The binder covers a largely helical surface of a spore coat protein from Jeotgalibacillus, where a patch of leucines and alanines is bordered by acidic and basic side chains. It is an antibody Fv, made of a heavy and a light variable domain. All structures and binding outcomes here are computed predictions, not measurements.

Target: MPQNQTLSTKDALYIEDMLAWNLLAAKKTHHAASACQLPALKAQLEACCQMHSQHYRQLSQFLSGTAQSSTTVQ

Starting design: VH: QVQLQQSGPRLVRPSQTLSLTCAISGDSSTSRLITWSWIRQSPSRGLEWLGRTYRSPELPNDYAVSVKSRITVNPDTSRNQFTLQLNSVTPEDTALYYCARGGSLLLVEPGLFLYWGQGTLVTVSS VL: QSALTQPASVSGSPGQSITISCTGTSSDIGGYNDVSWYQQHPDKAPKVLLYEVSKRRSGVSSRFSGSKSGNTASLTISGLQAEDQADYHCSSSTTGFSDVFGGGTKLTVL

A model of the two together, with the target as the first chain:
């Protein structure tokens, strides 16, 4: 069965939740890394921050590309 | 179209609190990732981002290190407004203050300032 | 002093190309692709031209282009026109979830 090419309202809300979660996780891991005094753990927290920041940007760019590719035909 | 209208006093005495309000109209976006920021401009420092709040209450505010101890940005999403409070001002805080709206579902990058208010020149002097 | 370094002024003649640099660190320009460029005419608020280093906002002329190498971003304006005379500002995200601006560049069209 072919998938609908446009995002449903419910799907768009889920994706916004995922974006917000990744941004929040990036902020929390950054804060934890800033307070961390163990160098190896600090490096892992910084890597976590970078991973969430990258996922946020990747998802955001996907939505931007998907929205741009959706053309209203009259 | 999105429009930002600023209001607040233009003269503030040293040690007092600078307070400005930004009202947003014509914004059809419902994204929780939209940001509302304050930015100021002076001849000596150019443009300086001060802080942001998110439409989503779950996301904590971000503040510039230079003002973090003195700044609060308060959203009022029910009235589509947000305020700047900058405590303990000095003449160094004299600047042209802008509010800005950034982020959207299509452009969710927090650092992109898409729409700007008209600017409010605030003078801090005795 | 501003967090990002731009030349204070640049000039060019109509029809020429000019480039404005914006230099930061690995904690801002070097670490992310979140560079934006703003045009500001006298007595007006800044207007975004480019975002994500090289993407143009809708309605912005293709004469404006952007690039980045290491810690330095560049705005290039080709086919310079009198209307391009303005101040130009760069910005970037930082690792601390803040934003920083360059000091601004005054472009004079001769």
């Amino acid at each position: 069965m072919p998938q609908n090419q446009t995002l449903s309202t419910k799907d768009a809300l889920y994706i916004e939740d995922m974006l917000a979660w990744n941004l929040l996780a990036a902020k929390k891991t950054h804060h934890a890394a800033s307070a961390c005094q163990l160098p190896a753990l600090k490096a892992q927290l910084e890597a976590c921050c970078q991973m969430h920041s990258q996922h946020y940007r990747q998802l955001s760019q996907f939505l931007s590309g998907t929205a741009q590719s959706s053309t209203t035909v009259q | 179209q999105v429009q930002l209208q600023q209001s607040g006093p233009r003269l503030v005495r040293p040690s007092q609190t600078l307070s400005l309000t930004c009202a947003i109209s014509g914004d059809s976006s419902t994204s929780r990732l939209i940001t509302w920021s304050w930015i100021r401009q002076s001849p000596s420092r150019g443009l300086e981002w001060l802080g942001r709040t998110y439409r989503s209450p779950e996301l904590p505010n971000d503040y510039a290190v230079s003002v973090k101890s003195r700044i609060t940005v308060n959203p009022d999403t029910s009235r589509n407004q947000f305020t700047l409070q900058l405590n303990s001002v000095t003449p160094e805080d004299t600047a042209l203050y802008y509010c800005a709206r950034g982020g959207s579902l299509l452009l969710v990058e927090p650092g992109l300032f898409l729409y700007w208010g008209q600017g409010t020149l605030v003078t801090v002097s005795s | 002093q501003s967090a990002l370094t731009q030349p204070a002024s640049v000039s060019g003649s109509p029809g020429q190309s000019i480039t404005i640099s914006c230099t930061g660190t690995s904690s801002d320009i070097g670490g992310y692709n979140d560079v934006s460029w703003y045009q500001q005419h006298p007595d007006k608020a800044p207007k975004v031209l480019l975002y994500e280093v090289s993407k143009r906002r809708s309605g912005v002329s293709s004469r404006f282009s952007g690039s980045k190498s290491g810690n330095t971003a560049s705005l290039t304006i080709s086919g310079l026109q009198a209307e391009d005379q303005a101040d130009y500002h760069c910005s970037s995200s930082t690792t601390g979830f803040s934003d920083v601006f360059g000091g601004g560049t005054k472009l004079t069209v001769l």

Numbering runs sequentially along each chain rather than following an antibody scheme. Binder residues are labelled heavy or light, and all others belong to the target.

At the start, the first heavy-chain binding loop, CDR-H1, meets target E16, D17, L19 and A20, while CDR-H2 covers L23, L24 and K27. CDR-H3 reaches E16 and the stretch from Y56 to A67. In the light chain, CDR-L1 meets R57, and CDR-L3 sets a phenylalanine among L23, A26, K27, H30 and C49.

## Variant 1: light 55

Light K55->R probably leaves the binder holding the target about as tightly as the starting design, according to the prediction. The lysine in CDR-L2 has no lasting contact, whereas the longer arginine hydrogen-bonds to target Q68. That bond brings no evident benefit, and the change is not kept.

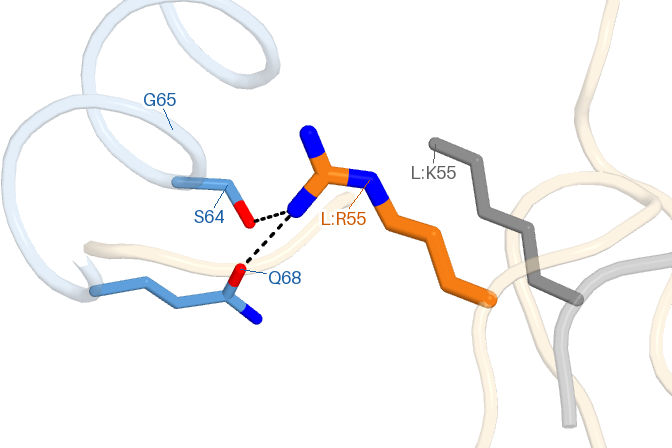
Light K55->R near target S64, G65 and Q68, with the old side chain gray, the new one orange and target residues blue. Each close-up shows one of several predicted models, with close polar atoms joined by dashes; some don't hold up in repeat predictions, and the text doesn't count them.

## Variant 2: heavy 60

Predicted binding after heavy P60->T is greatly reduced. The CDR-H2 proline rests against target K27 and forms a backbone hydrogen bond with it, but the threonine variant cannot be placed reliably on the target. Proline restricts the backbone, so it may hold this loop in a shape that fits. The starting design stays.

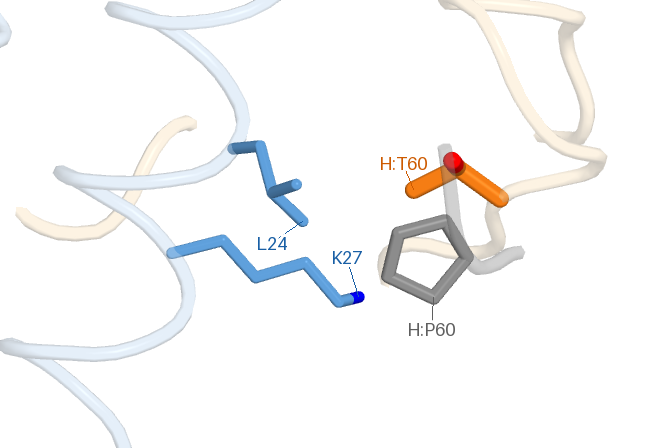
Heavy P60->T beside target L24 and K27.

## Variant 3: heavy 105 and light 32

With heavy L105->M/light Y32->Q in place, modelled binding stays about level. The CDR-H3 leucine lies against target E16 and the CDR-L1 tyrosine against R57, while their flexible replacements only graze those residues. Light D34 also loses its salt bridge to R57. The contacts do not explain why these losses cost so little, and neither change is kept.

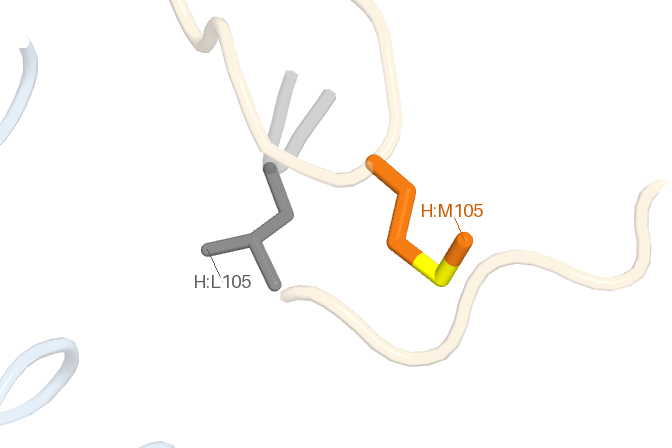
Heavy L105->M, with the old binder laid onto the new pose and no target residue near enough to draw.

## Variant 4: heavy 32

Heavy R32->Y probably leaves the predicted grip on the target much as it is. In CDR-H1, tyrosine preserves the backbone hydrogen bond to target E16, replaces the salt bridge to D17 with a hydrogen bond, and leans on E16 and A20. Added packing may offset the lost charge pairing. The arginine is retained.

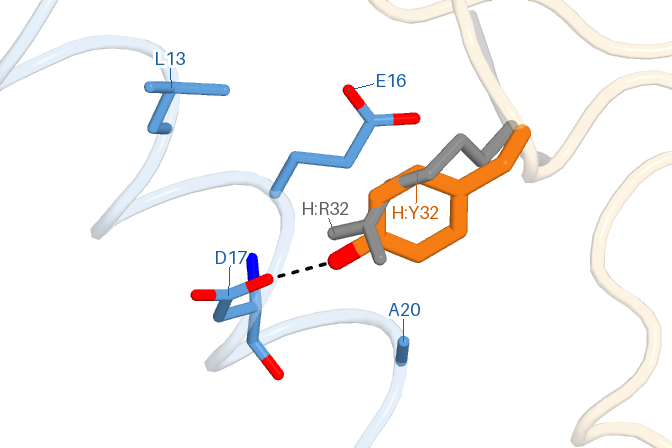
Heavy R32->Y among target L13, E16, D17 and A20.

## Variant 5: heavy 105 and light 93

Computed binding after heavy L105->I/light S93->E appears unchanged. Isoleucine trades the leucine's contact with target E16 for L19, Y56 and S60. In CDR-L3, glutamate forms a salt bridge with R57, which serine only brushes.

The binder also shifts, bringing light Y32 against S53 but breaking the backbone hydrogen bonds from heavy P60 to K27 and heavy V108 to Y56. Gains and losses plausibly cancel, and the pair is set aside.

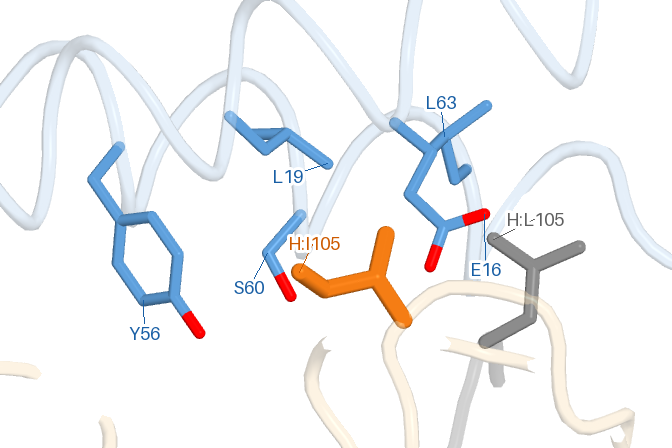
Heavy L105->I with target E16, L19, Y56, S60 and L63.

## Variant 6: heavy 106

With heavy L106->Y in place, predicted binding rises. This CDR-H3 leucine touches target A67 and makes a backbone hydrogen bond to S64. Tyrosine gives up that bond here but covers both L63 and A67, suggesting that a broad ring suits this nonpolar patch. Elsewhere, heavy V108 meets L19 and light Y51 hydrogen-bonds to Q68. This becomes the best design so far.

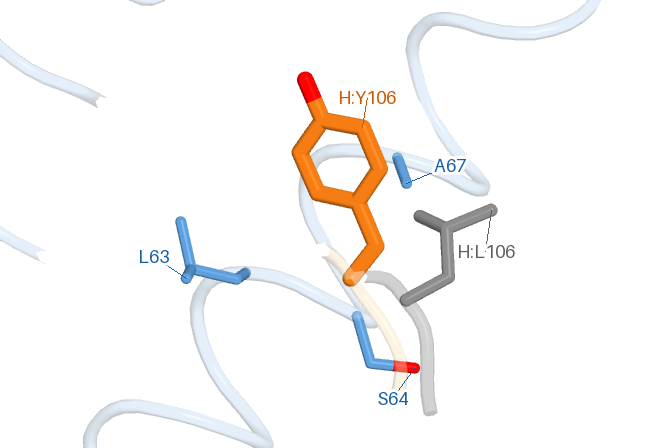
Heavy L106->Y beside target L63, S64 and A67.

## Variant 7: heavy 105 and 106

Heavy L105->V/heavy Y106->L probably loosens the binder's predicted hold. Valine meets target S60 instead of E16, and the restored leucine touches A12 instead of L63 and A67. Heavy V108 comes away from L19 and S60, and heavy P110 from Y56. Losing the tyrosine is a likely cause given variant 6, though the valine may contribute. Both changes are dropped.

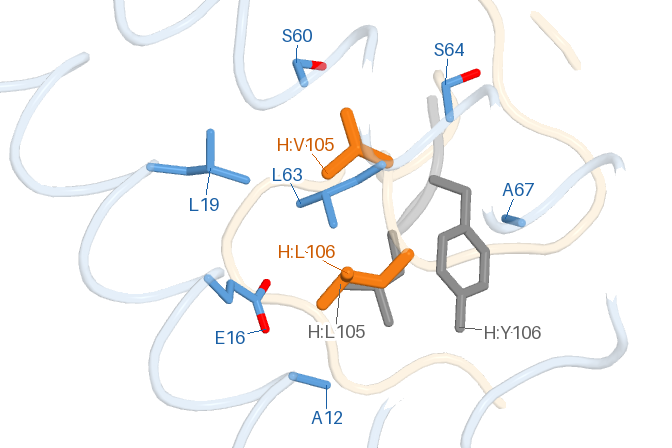
Heavy L105->V/heavy Y106->L with target A12, E16, L19, S60, L63, S64 and A67.

## Variant 8: light 96

Binding after light G96->A is predicted to be about the same. Glycine and alanine both just skim target H30 from CDR-L3, so the added methyl group seems to find little to press against. The glycine stays.

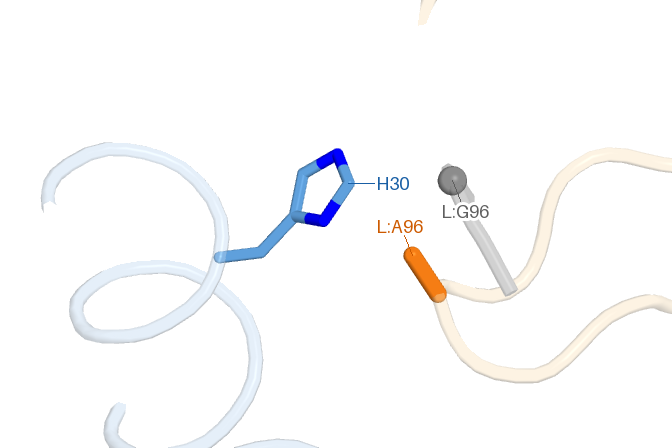
Light G96->A near target H30.

## Variant 9: heavy 59 and light 97

With heavy L59->P/light F97->L in place, computed binding falls steeply. In CDR-H2, proline keeps the leucine's contact with target L23 but loses L24. In CDR-L3, phenylalanine spans L23, A26, K27, H30 and C49, whereas leucine reaches only L23. Although heavy L105 gains A12, both changes thin the packing around L23, and either could explain the fall. Neither is kept.

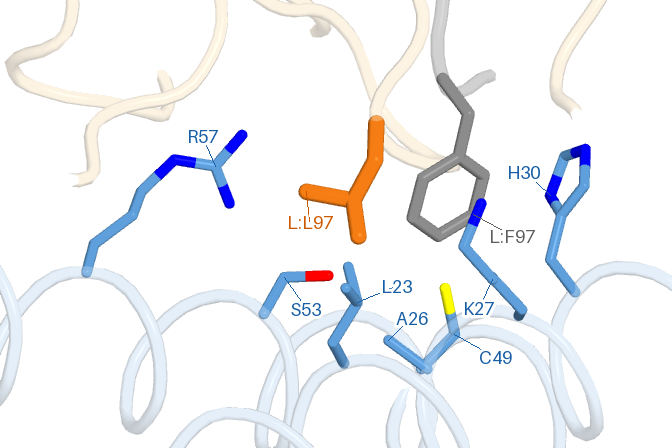
Light F97->L with target L23, A26, K27, H30, C49, S53 and R57.

## Variant 10: light 97

Light F97->K probably leaves the binder attached far less tightly in the prediction. Lysine lies along target H30 and forms a salt bridge with E46, but gives up the ring's other contacts. Light T95 gains Y56, while light Y51 loses its bond to Q68. This single change suggests that a new charge pair cannot replace an aromatic ring filling the site, and it is discarded.

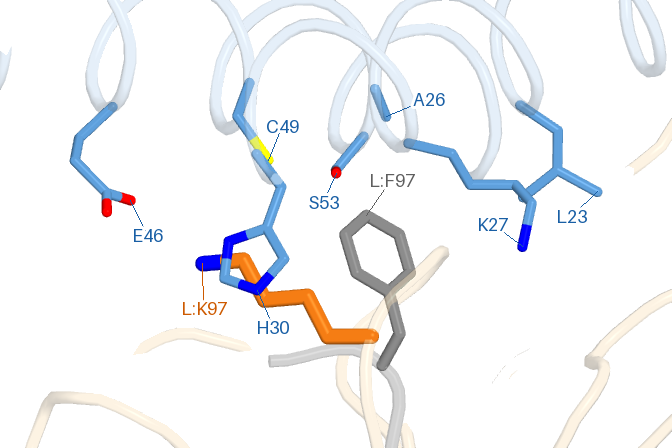
Light F97->K with target L23, A26, K27, H30, E46, C49 and S53.

## Variant 11: heavy 33 and 59

Modelled binding after heavy L33->E/heavy L59->M is sharply reduced. The CDR-H1 leucine sits against target E16, L19 and A20; glutamate instead puts a negative charge close to E16. Heavy S31 loses its hydrogen bond to E16, and light D34 its packing against R57.

Methionine keeps L23 and L24 and adds A20 and K27. Repulsion and lost packing at heavy 33 therefore look the likelier cause, although neither change is tested alone. Both are dropped.

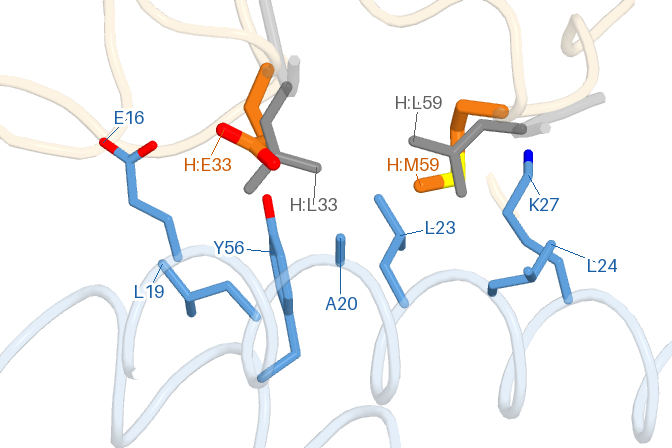
Heavy L33->E/heavy L59->M with target E16, L19, A20, L23, L24, K27 and Y56.

## Variant 12: light 33 and 95

With light N33->F/light T95->Q in place, expected binding holds roughly steady. The CDR-L1 asparagine only grazes target Q61, as the CDR-L3 threonine does H30, and neither replacement finds a stable partner. Heavy V108 gains L63, while heavy L105 leaves E16, light Y32 leaves R57 and light F97 leaves C49. The changed positions seem peripheral, and the pair is not carried forward.

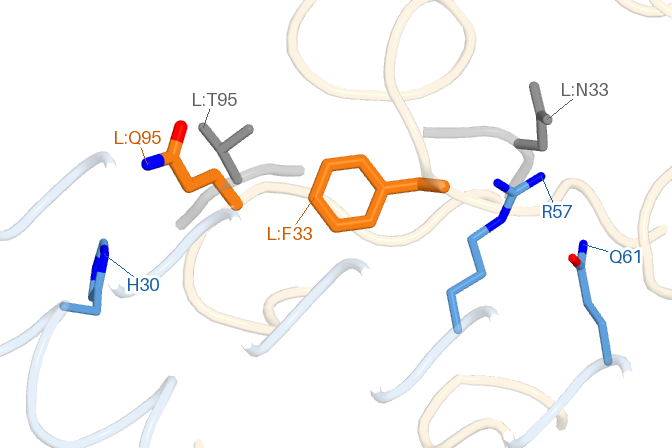
Light N33->F/light T95->Q near target H30, R57 and Q61.

## Variant 13: light 34

Light D34->W probably weakens predicted binding. The CDR-L1 aspartate lies against target R57 and pairs with its charge. Tryptophan touches Y56 and R57 but cannot form that salt bridge.

CDR-H3 contacts also rearrange: heavy L105 trades E16 for A12, heavy Y106 trades L63 for T66, and heavy L107 meets S64. The cost may come from the missing charge, the added bulk or both. The aspartate stays.

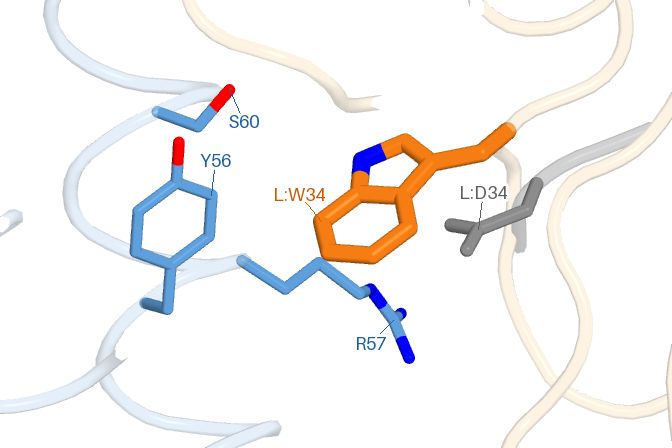
Light D34->W beside target Y56, R57 and S60.

## Variant 14: heavy 59 and light 51

Predicted binding after heavy L59->W/light Y51->W is much weaker. Beforehand, the leucine covers target L23 and L24, and the framework tyrosine hydrogen-bonds to Q68. With the tryptophans, no dependable bound arrangement emerges. Crowding by the large rings is possible, but there are no trustworthy contacts to show which change matters. Neither is kept.

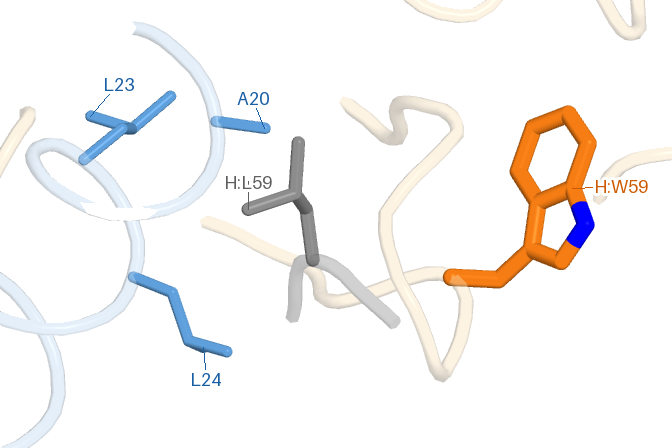
Heavy L59->W near target A20, L23 and L24, with the variant laid onto the earlier design's pose.

## Variant 15: heavy 108 and light 97

With heavy V108->M/light F97->E in place, modelled binding falls a long way. In CDR-H3, methionine loses the valine's contact with target L19 but has packing and backbone hydrogen bonds with both Y56 and S60. Glutamate keeps L23, hydrogen-bonds to S53 and pairs with R57, abandoning A26, K27, H30 and C49.

New hydrogen bonds from heavy Y54 to K27 and light S93 to R57 do not rescue the variant, which is dropped. Losing the ring fits the pattern of variant 10, though methionine may share responsibility.

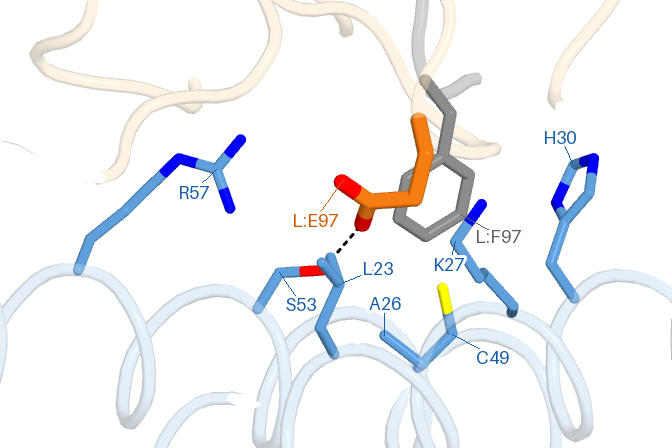
Light F97->E with target L23, A26, K27, H30, C49, S53 and R57.

## Variant 16: light 31 and 55

Light G31->R/light K55->R probably tightens the binder's predicted hold. In CDR-L1, arginine hydrogen-bonds to target Q50, where glycine has no regular partner. In CDR-L2, arginine settles against S64, whereas lysine only brushes Q61 and S64. Light Y32 also bonds to Q50, heavy L105 meets A12, and heavy E109 gains a backbone hydrogen bond to S60.

Light K55->R alone makes little difference in the starting design, so the gain may depend on light R31 or on the combination. Both changes enter the best design so far.

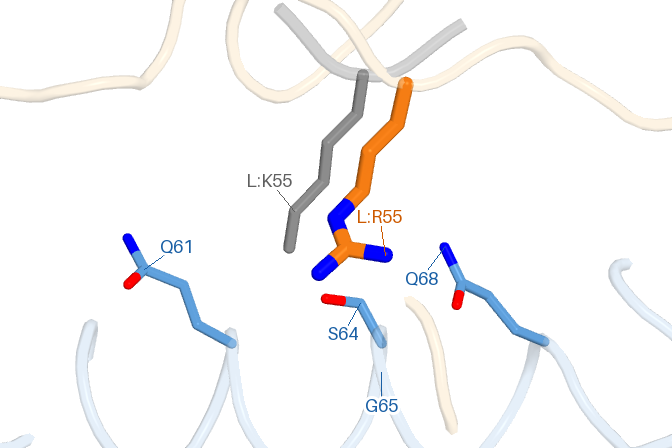
Light K55->R with target Q61, S64, G65 and Q68.

## Variant 17: heavy 109 and 113

Computed binding after heavy E109->V/heavy F113->L is improved, and both CDR-H3 changes are kept. Valine loses the glutamate's backbone hydrogen bond to target S60 and only skims S64, while neither residue at heavy 113 has a persistent target contact. Heavy Y106 exchanges A67 for T66, heavy P110 gains R57, and heavy V108 loses packing against Y56 and S60. These contacts do not explain the gain; an effect on the loop's shape is one possibility.

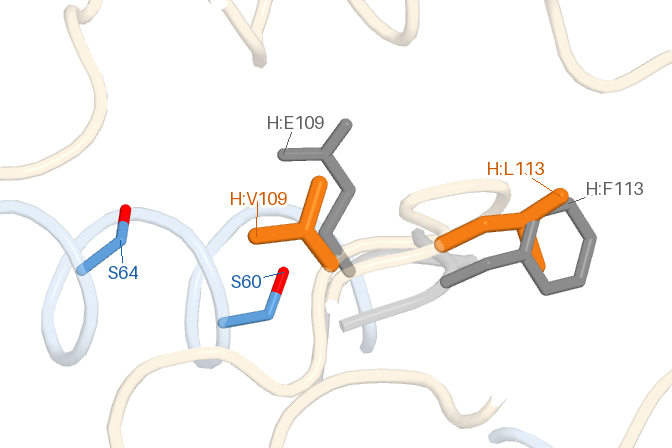
Heavy E109->V/heavy F113->L with target S60 and S64.

## The resulting design

Variant 17 is the best design overall and is predicted to bind far better than the start, with a confidently modelled interface. It carries heavy L106->Y/E109->V/F113->L and light G31->R/K55->R.

Final design: VH: QVQLQQSGPRLVRPSQTLSLTCAISGDSSTSRLITWSWIRQSPSRGLEWLGRTYRSPELPNDYAVSVKSRITVNPDTSRNQFTLQLNSVTPEDTALYYCARGGSLYLVVPGLLLYWGQGTLVTVSS VL: QSALTQPASVSGSPGQSITISCTGTSSDIGRYNDVSWYQQHPDKAPKVLLYEVSRRRSGVSSRFSGSKSGNTASLTISGLQAEDQADYHCSSSTTGFSDVFGGGTKLTVL

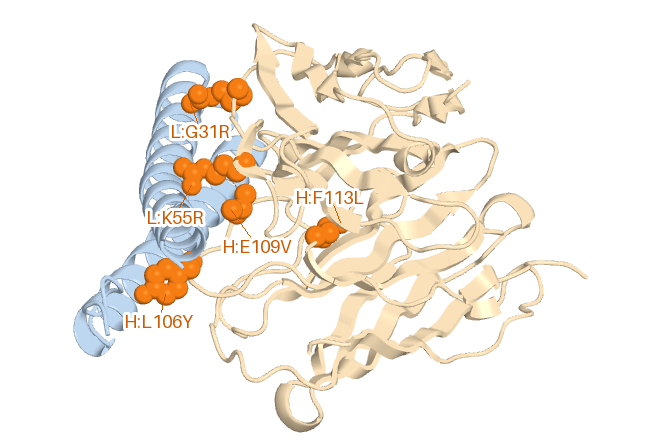
The whole final complex, with the target pale blue, the binder pale orange and side chains that differ from the start as orange spheres.

## What this target wants

The predictions favor aromatic rings at light 97 and heavy 106. Light F97 fits among target A26, K27, H30 and C49, and every variant replacing it fares far worse, even with new salt bridges. Heavy Y106 ends up against L7, L63 and T66, hydrogen-bonding to the backbones of L7 and S64.

They also favor keeping leucines at heavy 33 and 59, over target L19, A20, L23 and L24, although that evidence comes from paired changes. At K27, proline is preferred to threonine at heavy 60, alongside the untested contacts of heavy Y54 and D62.

Around this core, the favored design matches polar groups. Heavy S31 and R32 bond to target E16, with heavy R32 also pairing with D17, and light D34 supplies a small acidic partner for R57. Arginines at light 31 and 55 reach Q50 and S64. Valine and leucine at heavy 109 and 113 are favored together, perhaps indirectly.

The predictions argue against a smaller or charged side chain at light 97 and against tryptophan at light 34. Less directly, they warn against an acid at heavy 33, beside target E16, and against proline or tryptophan at heavy 59.